# A nanobody against a Poribacteria anti-sigma factor antagonist

The starting design is a 115-residue nanobody that sits mainly on loops of the anti-sigma factor antagonist from Poribacteria bacterium, reaching onto nearby helices and strands.

Target sequence: MAVNVRHRDNVVILELNGKIFGPAALEFKRAFEEQIASCAGTPKFLVDFADVTIMGSSGLGALTGAYVSVEQKGGLVAIINVGPNIQNLMIRSKLVEQFEPFDSEEEAIDALNAE

Starting nanobody: QVQLVESGGGLVQAGGSLRLSCAASGFKIWFLTMYWYRQAPGKEREWVAAIGPVGDSTEYADSVKGRFTISRDNAKNTVYLQMNSLKPEDTAVYYCYVKMRRDYWGQGTQVTVSA

Folding the sequences together gives this model.
Amino acid sequence: MAVNVRHRDNVVILELNGKIFGPAALEFKRAFEEQIASCAGTPKFLVDFADVTIMGSSGLGALTGAYVSVEQKGGLVAIINVGPNIQNLMIRSKLVEQFEPFDSEEEAIDALNAE
Amino acid sequence: QVQLVESGGGLVQAGGSLRLSCAASGFKIWFLTMYWYRQAPGKEREWVAAIGPVGDSTEYADSVKGRFTISRDNAKNTVYLQMNSLKPEDTAVYYCYVKMRRDYWGQGTQVTVSA
Repeated sequence: MAVNVRHRDNVVILELNGKIFGPAALEFKRAFEEQIASCAGTPKFLVDFADVTIMGSSGLGALTGAYVSVEQKGGLVAIINVGPNIQNLMIRSKLVEQFEPFDSEEEAIDALNAE
Repeated sequence: QVQLVESGGGLVQAGGSLRLSCAASGFKIWFLTMYWYRQAPGKEREWVAAIGPVGDSTEYADSVKGRFTISRDNAKNTVYLQMNSLKPEDTAVYYCYVKMRRDYWGQGTQVTVSA
């Protein structure tokens, strides 16, 4: 599966796996959309890149589309474990300042739940 | 916990050089704009330099242009301020700063430039 969904401390955690393009990017997009739609309160999301090997333009598109939807609901999206290749991709794609990059799941959850 | 720790301050004669370091923890700097500020005794804290997430995007206050260089090492999660041709007017506590959803300041490092 391209994405595994977990819940912790009112944060939805999306664990990405493998090569995120084509059908896998669509799976990611749909999972994210389903979780956004099911949020009763302010949406708080953490995307974990630890097991991502490749991300294509469709994967980036899914991520940015989800960010817009979360922001429209007053929510937040944090990221962790982004490897150098994906870091470079995000910088080159001018996605800077959209996502908060933390050291760990624990730091991200603490920050997402802080006032 | 998000934390910024400055080091490298000290006493130096006018015309000398110092290199400040700001080690970040709890978050990753690769996707963020990082800042140096300073505060002289009895004065307001003032901006000194900034470095954007694209590694060559630097800006400087007019009072330090040509003398100070901000840089970053994303692998070490550290920001630097190389200060050359120091003047007594550069005497201040120097602070590392980042803005995510919240403002984060370091504790500061004292720089003293004697005539």

All structures and effects on binding come from computation, not measurement. Residues are numbered sequentially along each chain, without an antibody numbering scheme.

CDR1 supplies most of the modelled interface. Binder W30 and F31 cover a hydrophobic patch, while G26 and K28 form backbone hydrogen bonds with target D103 and P101, respectively. In CDR2, P53 rests on target V96. In CDR3, R101 lies against target L76 and hydrogen-bonds to target E100, A111 and A114. Each mutant is made from, and compared with, the best design so far, called the parent sequence.

## 1. W30->N

The binder bearing W30->N is predicted to hold the target less well than the parent sequence. In CDR1, the tryptophan spreads across target I79, V82, Q87, M90, I91 and P101. The mutant cannot be placed reliably, but a small, polar asparagine is probably a poor cover for this largely nonpolar surface. W30 stays.

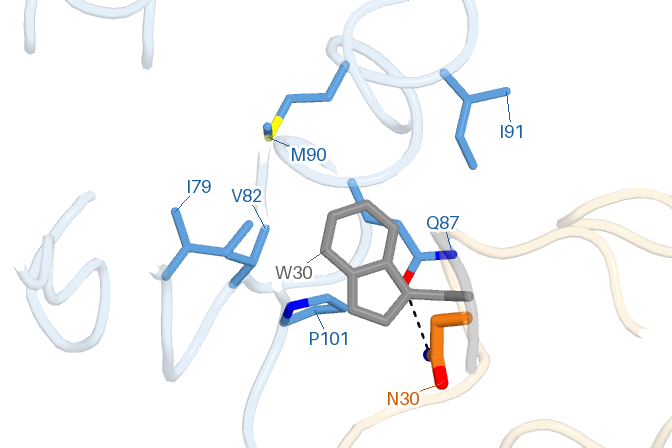
W30->N with target I79, V82, Q87, M90, I91 and P101, showing the old side chain in gray, the new one in orange and target residues in blue. Throughout, dashed lines are the polar contacts of just the one model drawn; the description keeps to bonds found in a majority of the models.

## 2. P53->R

Judged against the parent sequence, P53->R weakens predicted binding. The compact CDR2 proline meets target V96, whereas the arginine mutant has no dependable modelled position. A long, charged side chain may be hard to accommodate beside that valine. Proline is retained.

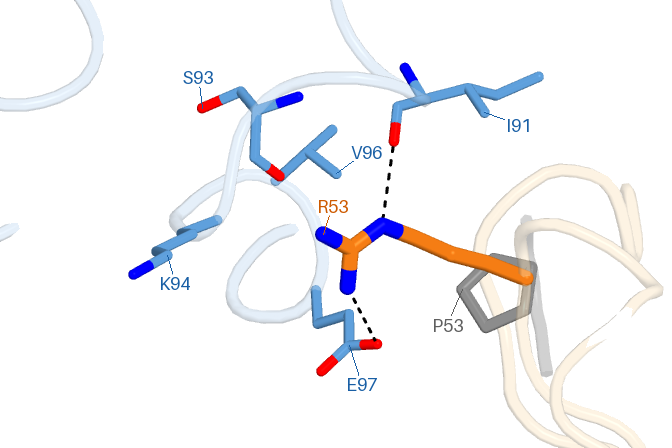
P53->R with target I91, S93, K94, V96 and E97.

## 3. G26->N/P53->M

If G26->N/P53->M is tested, it is expected to come out behind the parent sequence. Binder G26 hydrogen-bonds through its backbone to target D103, and binder P53 touches target V96. Both replacements add bulk at contact points, but the mutant's placement is uncertain and either could be responsible. Neither is kept.

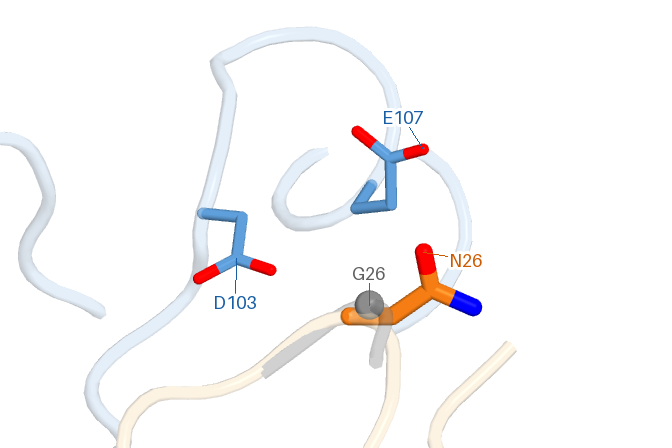
G26->N with target D103 and E107.

## 4. R102->Y

With R102->Y, the binder is predicted to bind more weakly than the parent sequence. This CDR3 arginine lies against A114, near the target's C-terminus. The tyrosine's contacts cannot be assigned with confidence, and the arginine's modest contact does little to explain the decline. The replacement is dropped.

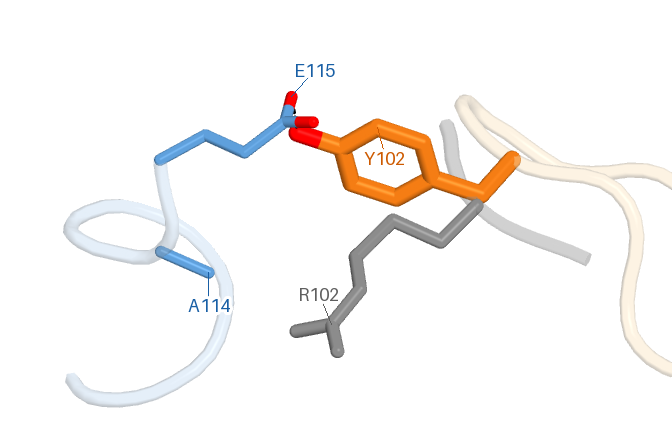
R102->Y with target A114 and E115.

## 5. G26->M/T33->S

Relative to the parent sequence, G26->M/T33->S diminishes computed binding. Methionine adds a long side chain where the binder's backbone meets target D103, and serine removes a methyl group from a CDR1 residue that only grazes target E97. No reliable complex emerges. Losing glycine is a plausible cause, though the two effects cannot be separated. The parent sequence stands.

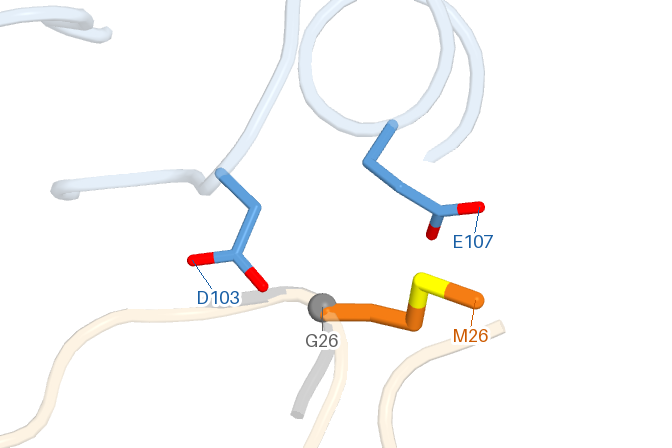
G26->M with target D103 and E107.

## 6. F31->M/P53->A

In a test, F31->M/P53->A is expected to finish far ahead of the parent sequence. Binder F31 contacts target M90, L95, V96 and F99. Methionine keeps V96 and F99, exchanges the others for target I79 and P101, and gains a backbone-to-backbone hydrogen bond with target E97. Binder A53 touches target V96, as proline does.

The flexible methionine may let CDR1 settle into a better backbone fit while preserving hydrophobic contact, although this mutant does not isolate its contribution. Both replacements are carried forward.

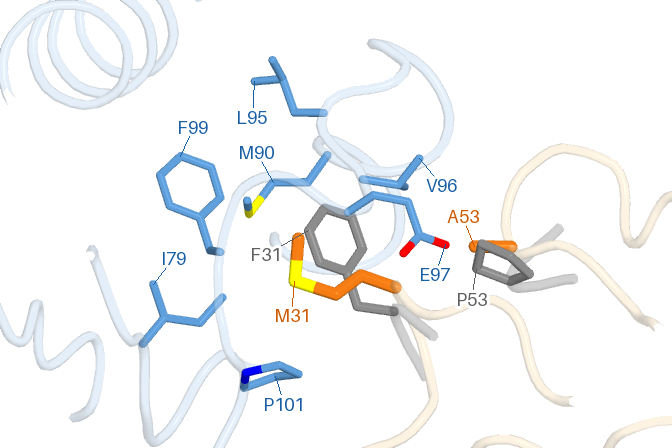
F31->M/P53->A with target I79, M90, L95, V96, E97, F99 and P101.

## 7. K28->R/A53->P

The binder carrying K28->R/A53->P is predicted to grip the target better than the parent sequence. Like lysine, binder R28 makes a backbone hydrogen bond with target P101 and a salt bridge with target D103, though it no longer packs against the latter. The restored proline keeps the contact with target V96.

Arginine's guanidinium may pair better with the carboxylate, or proline may stiffen CDR2, but the contacts do not settle the cause. This mutant becomes the parent sequence.

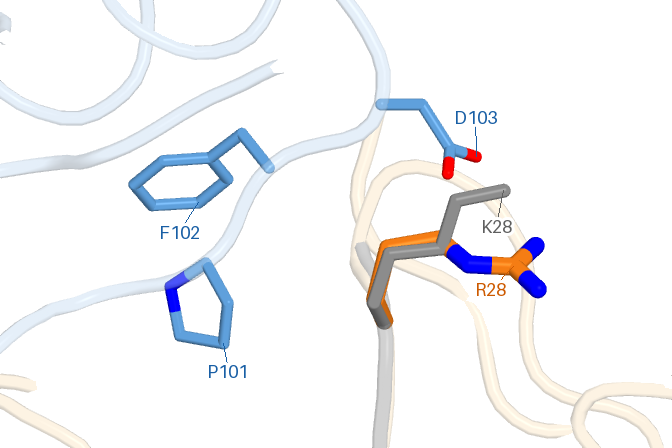
K28->R with target P101, F102 and D103.

## 8. M31->I/S57->T

Compared with the parent sequence, M31->I/S57->T leaves predicted binding about the same. Isoleucine retains target V96 and P101 and the backbone bond to target E97, but gives up target I79 and F99. Binder position 57, in CDR2, makes no lasting contact as either serine or threonine. Position 31 thus appears to accept another aliphatic side chain. The pair is not adopted.

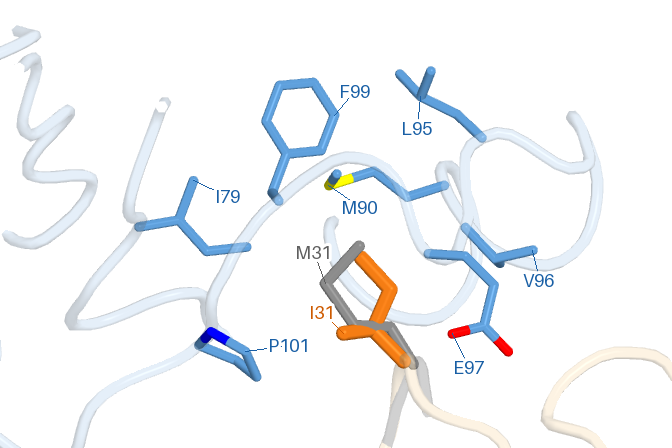
M31->I with target I79, V96, E97, F99 and P101 among the surrounding residues.

## 9. P53->R

If P53->R is tested in the current background, it is expected to fall far behind the parent sequence. Arginine keeps target V96, reaches target I91 and forms a salt bridge with target E97. However, binder M31 loses its backbone bond to E97, and binder V54 loses contact with V96. The larger residue seems to gain its contacts at the expense of its neighbours' fit. P53 remains.

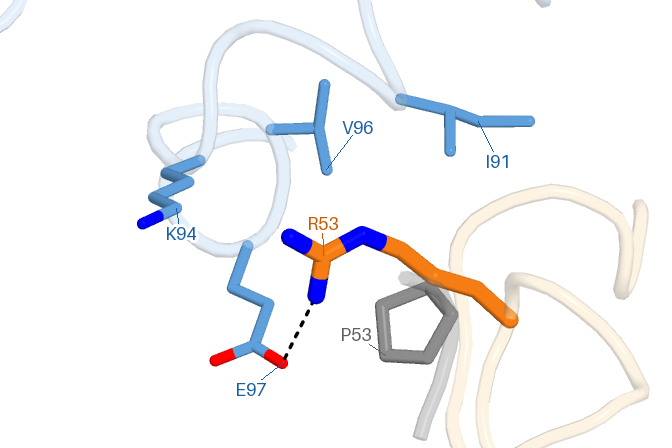
P53->R with target I91, K94, V96 and E97.

## 10. F27->I

The F27->I binder is predicted to bind about as well as the parent sequence. Either side chain rests on target F102, suggesting that this CDR1 contact does not require an aromatic ring. Elsewhere, binder R28 gains packing with target D103, and binder M100 with target F102. Binder V2 leaves F102, and binder M31 loses its backbone bond to target E97. These shifts may offset one another, and F27 is kept.

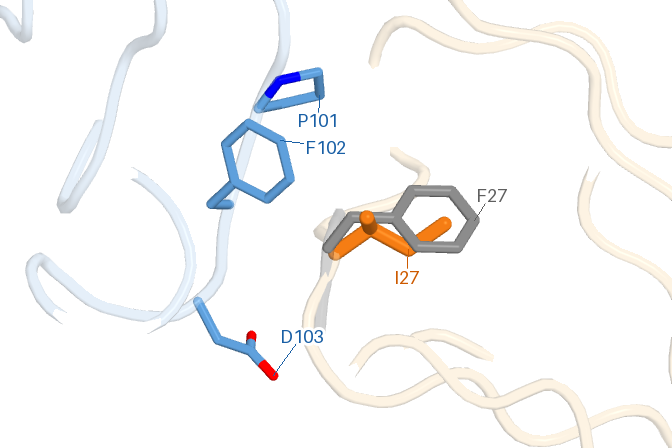
F27->I with target P101, F102 and D103.

## 11. G26->N/F27->R

Against the parent sequence, G26->N/F27->R sharply reduces computed binding. The original residues supply backbone bonds to target D103 and nonpolar contact with target F102. The mutant has no trustworthy bound arrangement. Asparagine may restrict the backbone, and charged arginine may be a poor substitute for the hydrophobic ring, but their shares are unknown. Both are discarded.

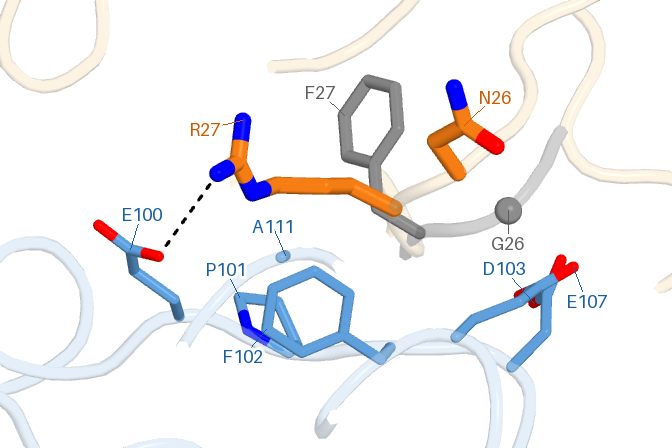
G26->N/F27->R with target E100, P101, F102, D103, E107 and A111.

## 12. M31->L/R101->F

On testing, M31->L/R101->F is expected to come out roughly level with the parent sequence. Leucine keeps target V96, F99 and P101 but loses target I79 and the backbone bond to target E97. In CDR3, phenylalanine gives up arginine's hydrogen bonds and instead lies across target L76, V77, A78, E100, F102, A111 and L112.

Binder R28 and W30 also gain packing with target P101, and binder M100 with target F102, while binder V54 leaves target V96. Broader packing may compensate for the lost hydrogen bonds. The parent sequence is unchanged.

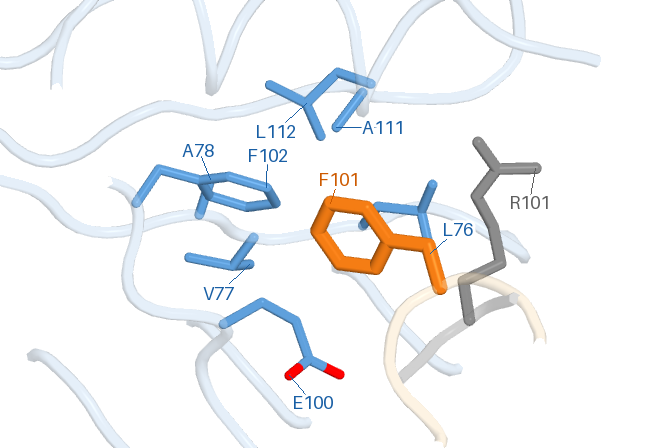
R101->F with target L76, V77, A78, E100, F102, A111 and L112.

## 13. P53->Y

The binder bearing P53->Y is predicted to hold the target far less well than the parent sequence. Tyrosine extends beyond target V96 to I91 and E97, hydrogen-bonding to the glutamate. Meanwhile, binder M31 loses its backbone bond to E97, binder T33 loses a hydrogen bond to the same residue, and binder V54 parts from V96. As with arginine, bulk here appears to disrupt the surrounding interface. The replacement is rejected.

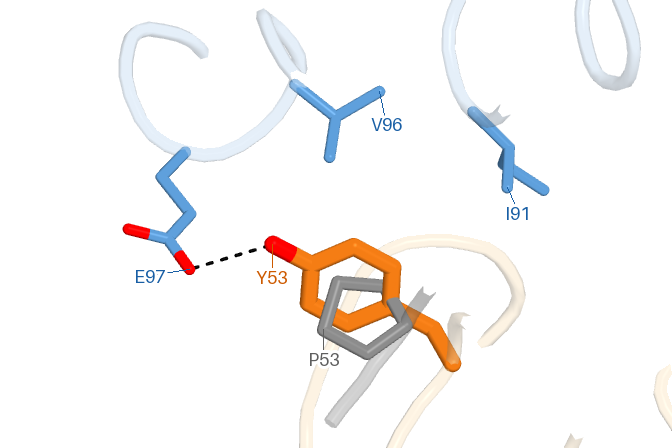
P53->Y with target I91, V96 and E97.

## 14. R102->L

Judged against the parent sequence, R102->L improves predicted binding. In this background, both arginine and leucine only brush target A114. The new contacts arise elsewhere, between binder P53 and target E97 and between binder M100 and target F102. The benefit may therefore be indirect, perhaps through the way CDR3 sits. L102 joins the parent sequence.

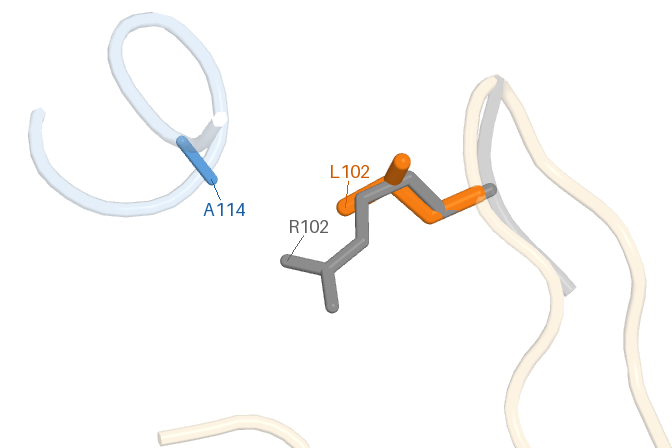
R102->L with target A114.

## 15. P53->R/L102->G

If P53->R/L102->G is tested, it is expected to trail the parent sequence by a wide margin. Binder P53 now contacts target V96 and E97, while binder L102 skims target A114. The mutant's binding mode is unresolved. Arginine at position 53 is already unfavorable alone, and glycine might add to the loss by loosening CDR3. Neither is carried forward.

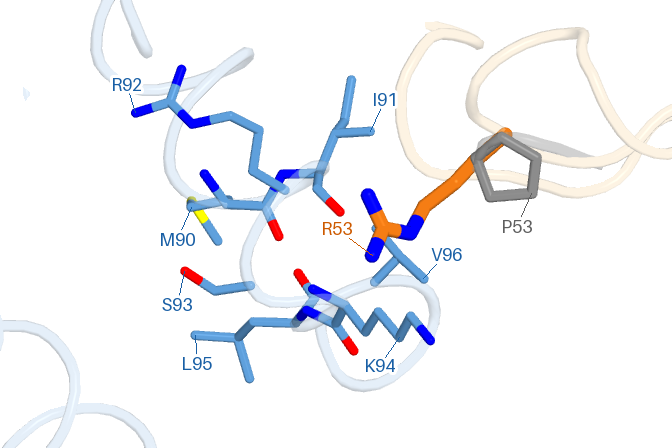
P53->R, with the mutant laid onto the earlier design's pose, beside target residues M90 through V96.

## 16. G26->Q/L32->M

With G26->Q/L32->M, the binder is predicted to bind far more weakly than the parent sequence. Glutamine preserves the backbone bonds to target D103 and adds contact with target E107. Further along CDR1, methionine meets target P101 just as leucine does. The contacts do not explain so large a loss. G26 and L32 stay.

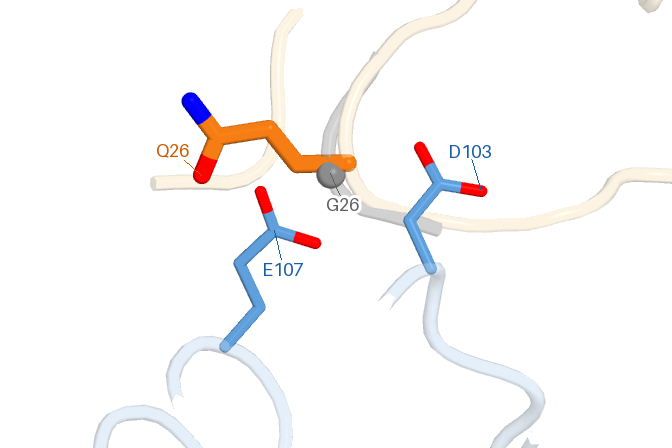
G26->Q with target D103 and E107.

## 17. G26->W/W30->H

Relative to the parent sequence, G26->W/W30->H greatly diminishes computed binding. A bulky ring replaces the glycine beside target D103, and a smaller, more polar ring replaces the tryptophan covering target I79, V82, Q87, M90 and I91. The mutant cannot be positioned with confidence. Both replacements are plausible liabilities, given the earlier mutants at these positions, and neither is kept.

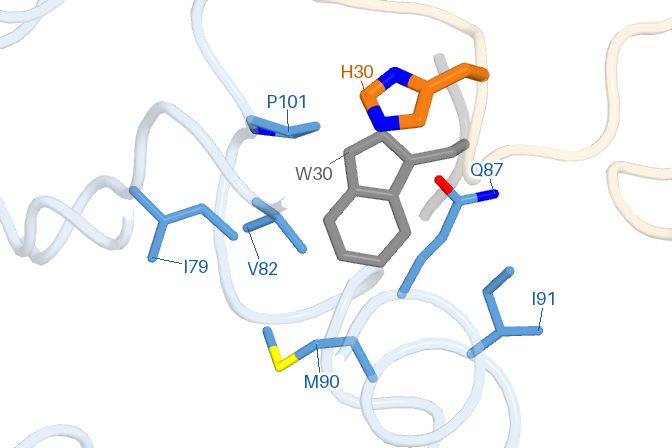
W30->H with target I79, V82, Q87, M90, I91 and P101.

## The final design and what the target favors

The best design is mutant 14, which differs from the start by K28->R/F31->M/R102->L. Its interface is confidently modelled, and its predicted binding is far better than that of the starting nanobody.

Final nanobody: QVQLVESGGGLVQAGGSLRLSCAASGFRIWMLTMYWYRQAPGKEREWVAAIGPVGDSTEYADSVKGRFTISRDNAKNTVYLQMNSLKPEDTAVYYCYVKMRLDYWGQGTQVTVSA

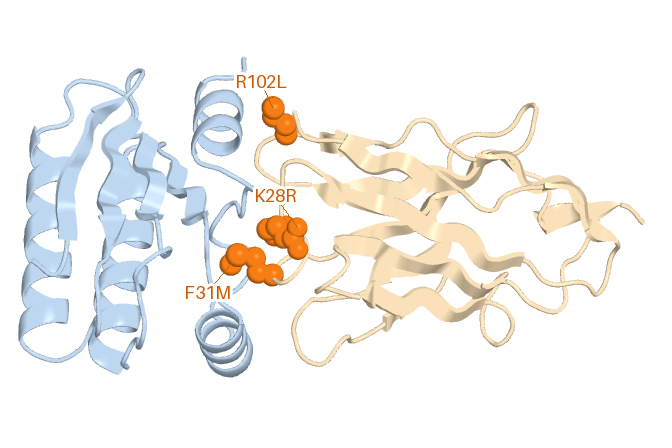
The whole final complex, with the target in pale blue, the binder in pale orange and side chains that differ from the start as orange spheres.

The predictions favor a binder whose CDR1 combines hydrophobic cover with backbone hydrogen bonds to target E97, P101 and D103. Tryptophan at binder position 30 suits the patch around target I79, M90 and I91. Position 31 takes an aliphatic side chain against target V96 and P101: methionine in the best design, with isoleucine and leucine comparable in paired replacements. Position 27 accepts phenylalanine or isoleucine against target F102, and a positive residue at 28 complements target D103.

In CDR2, the predictions favor a compact residue at 53, proline or possibly alanine, which appears to leave room for neighbouring contacts with target V96 and E97. In CDR3, position 101 can apparently serve through arginine's hydrogen bonds or phenylalanine's packing, and leucine is preferred at 102 despite little direct contact.

The changes to avoid, on these predictions, are a small polar residue at binder position 30, tyrosine at 102, and bulky residues at 53, even when they add a salt bridge or hydrogen bond. Glycine is the safest choice at 26, since every mutant lacking it fares worse, although each also carries a second replacement.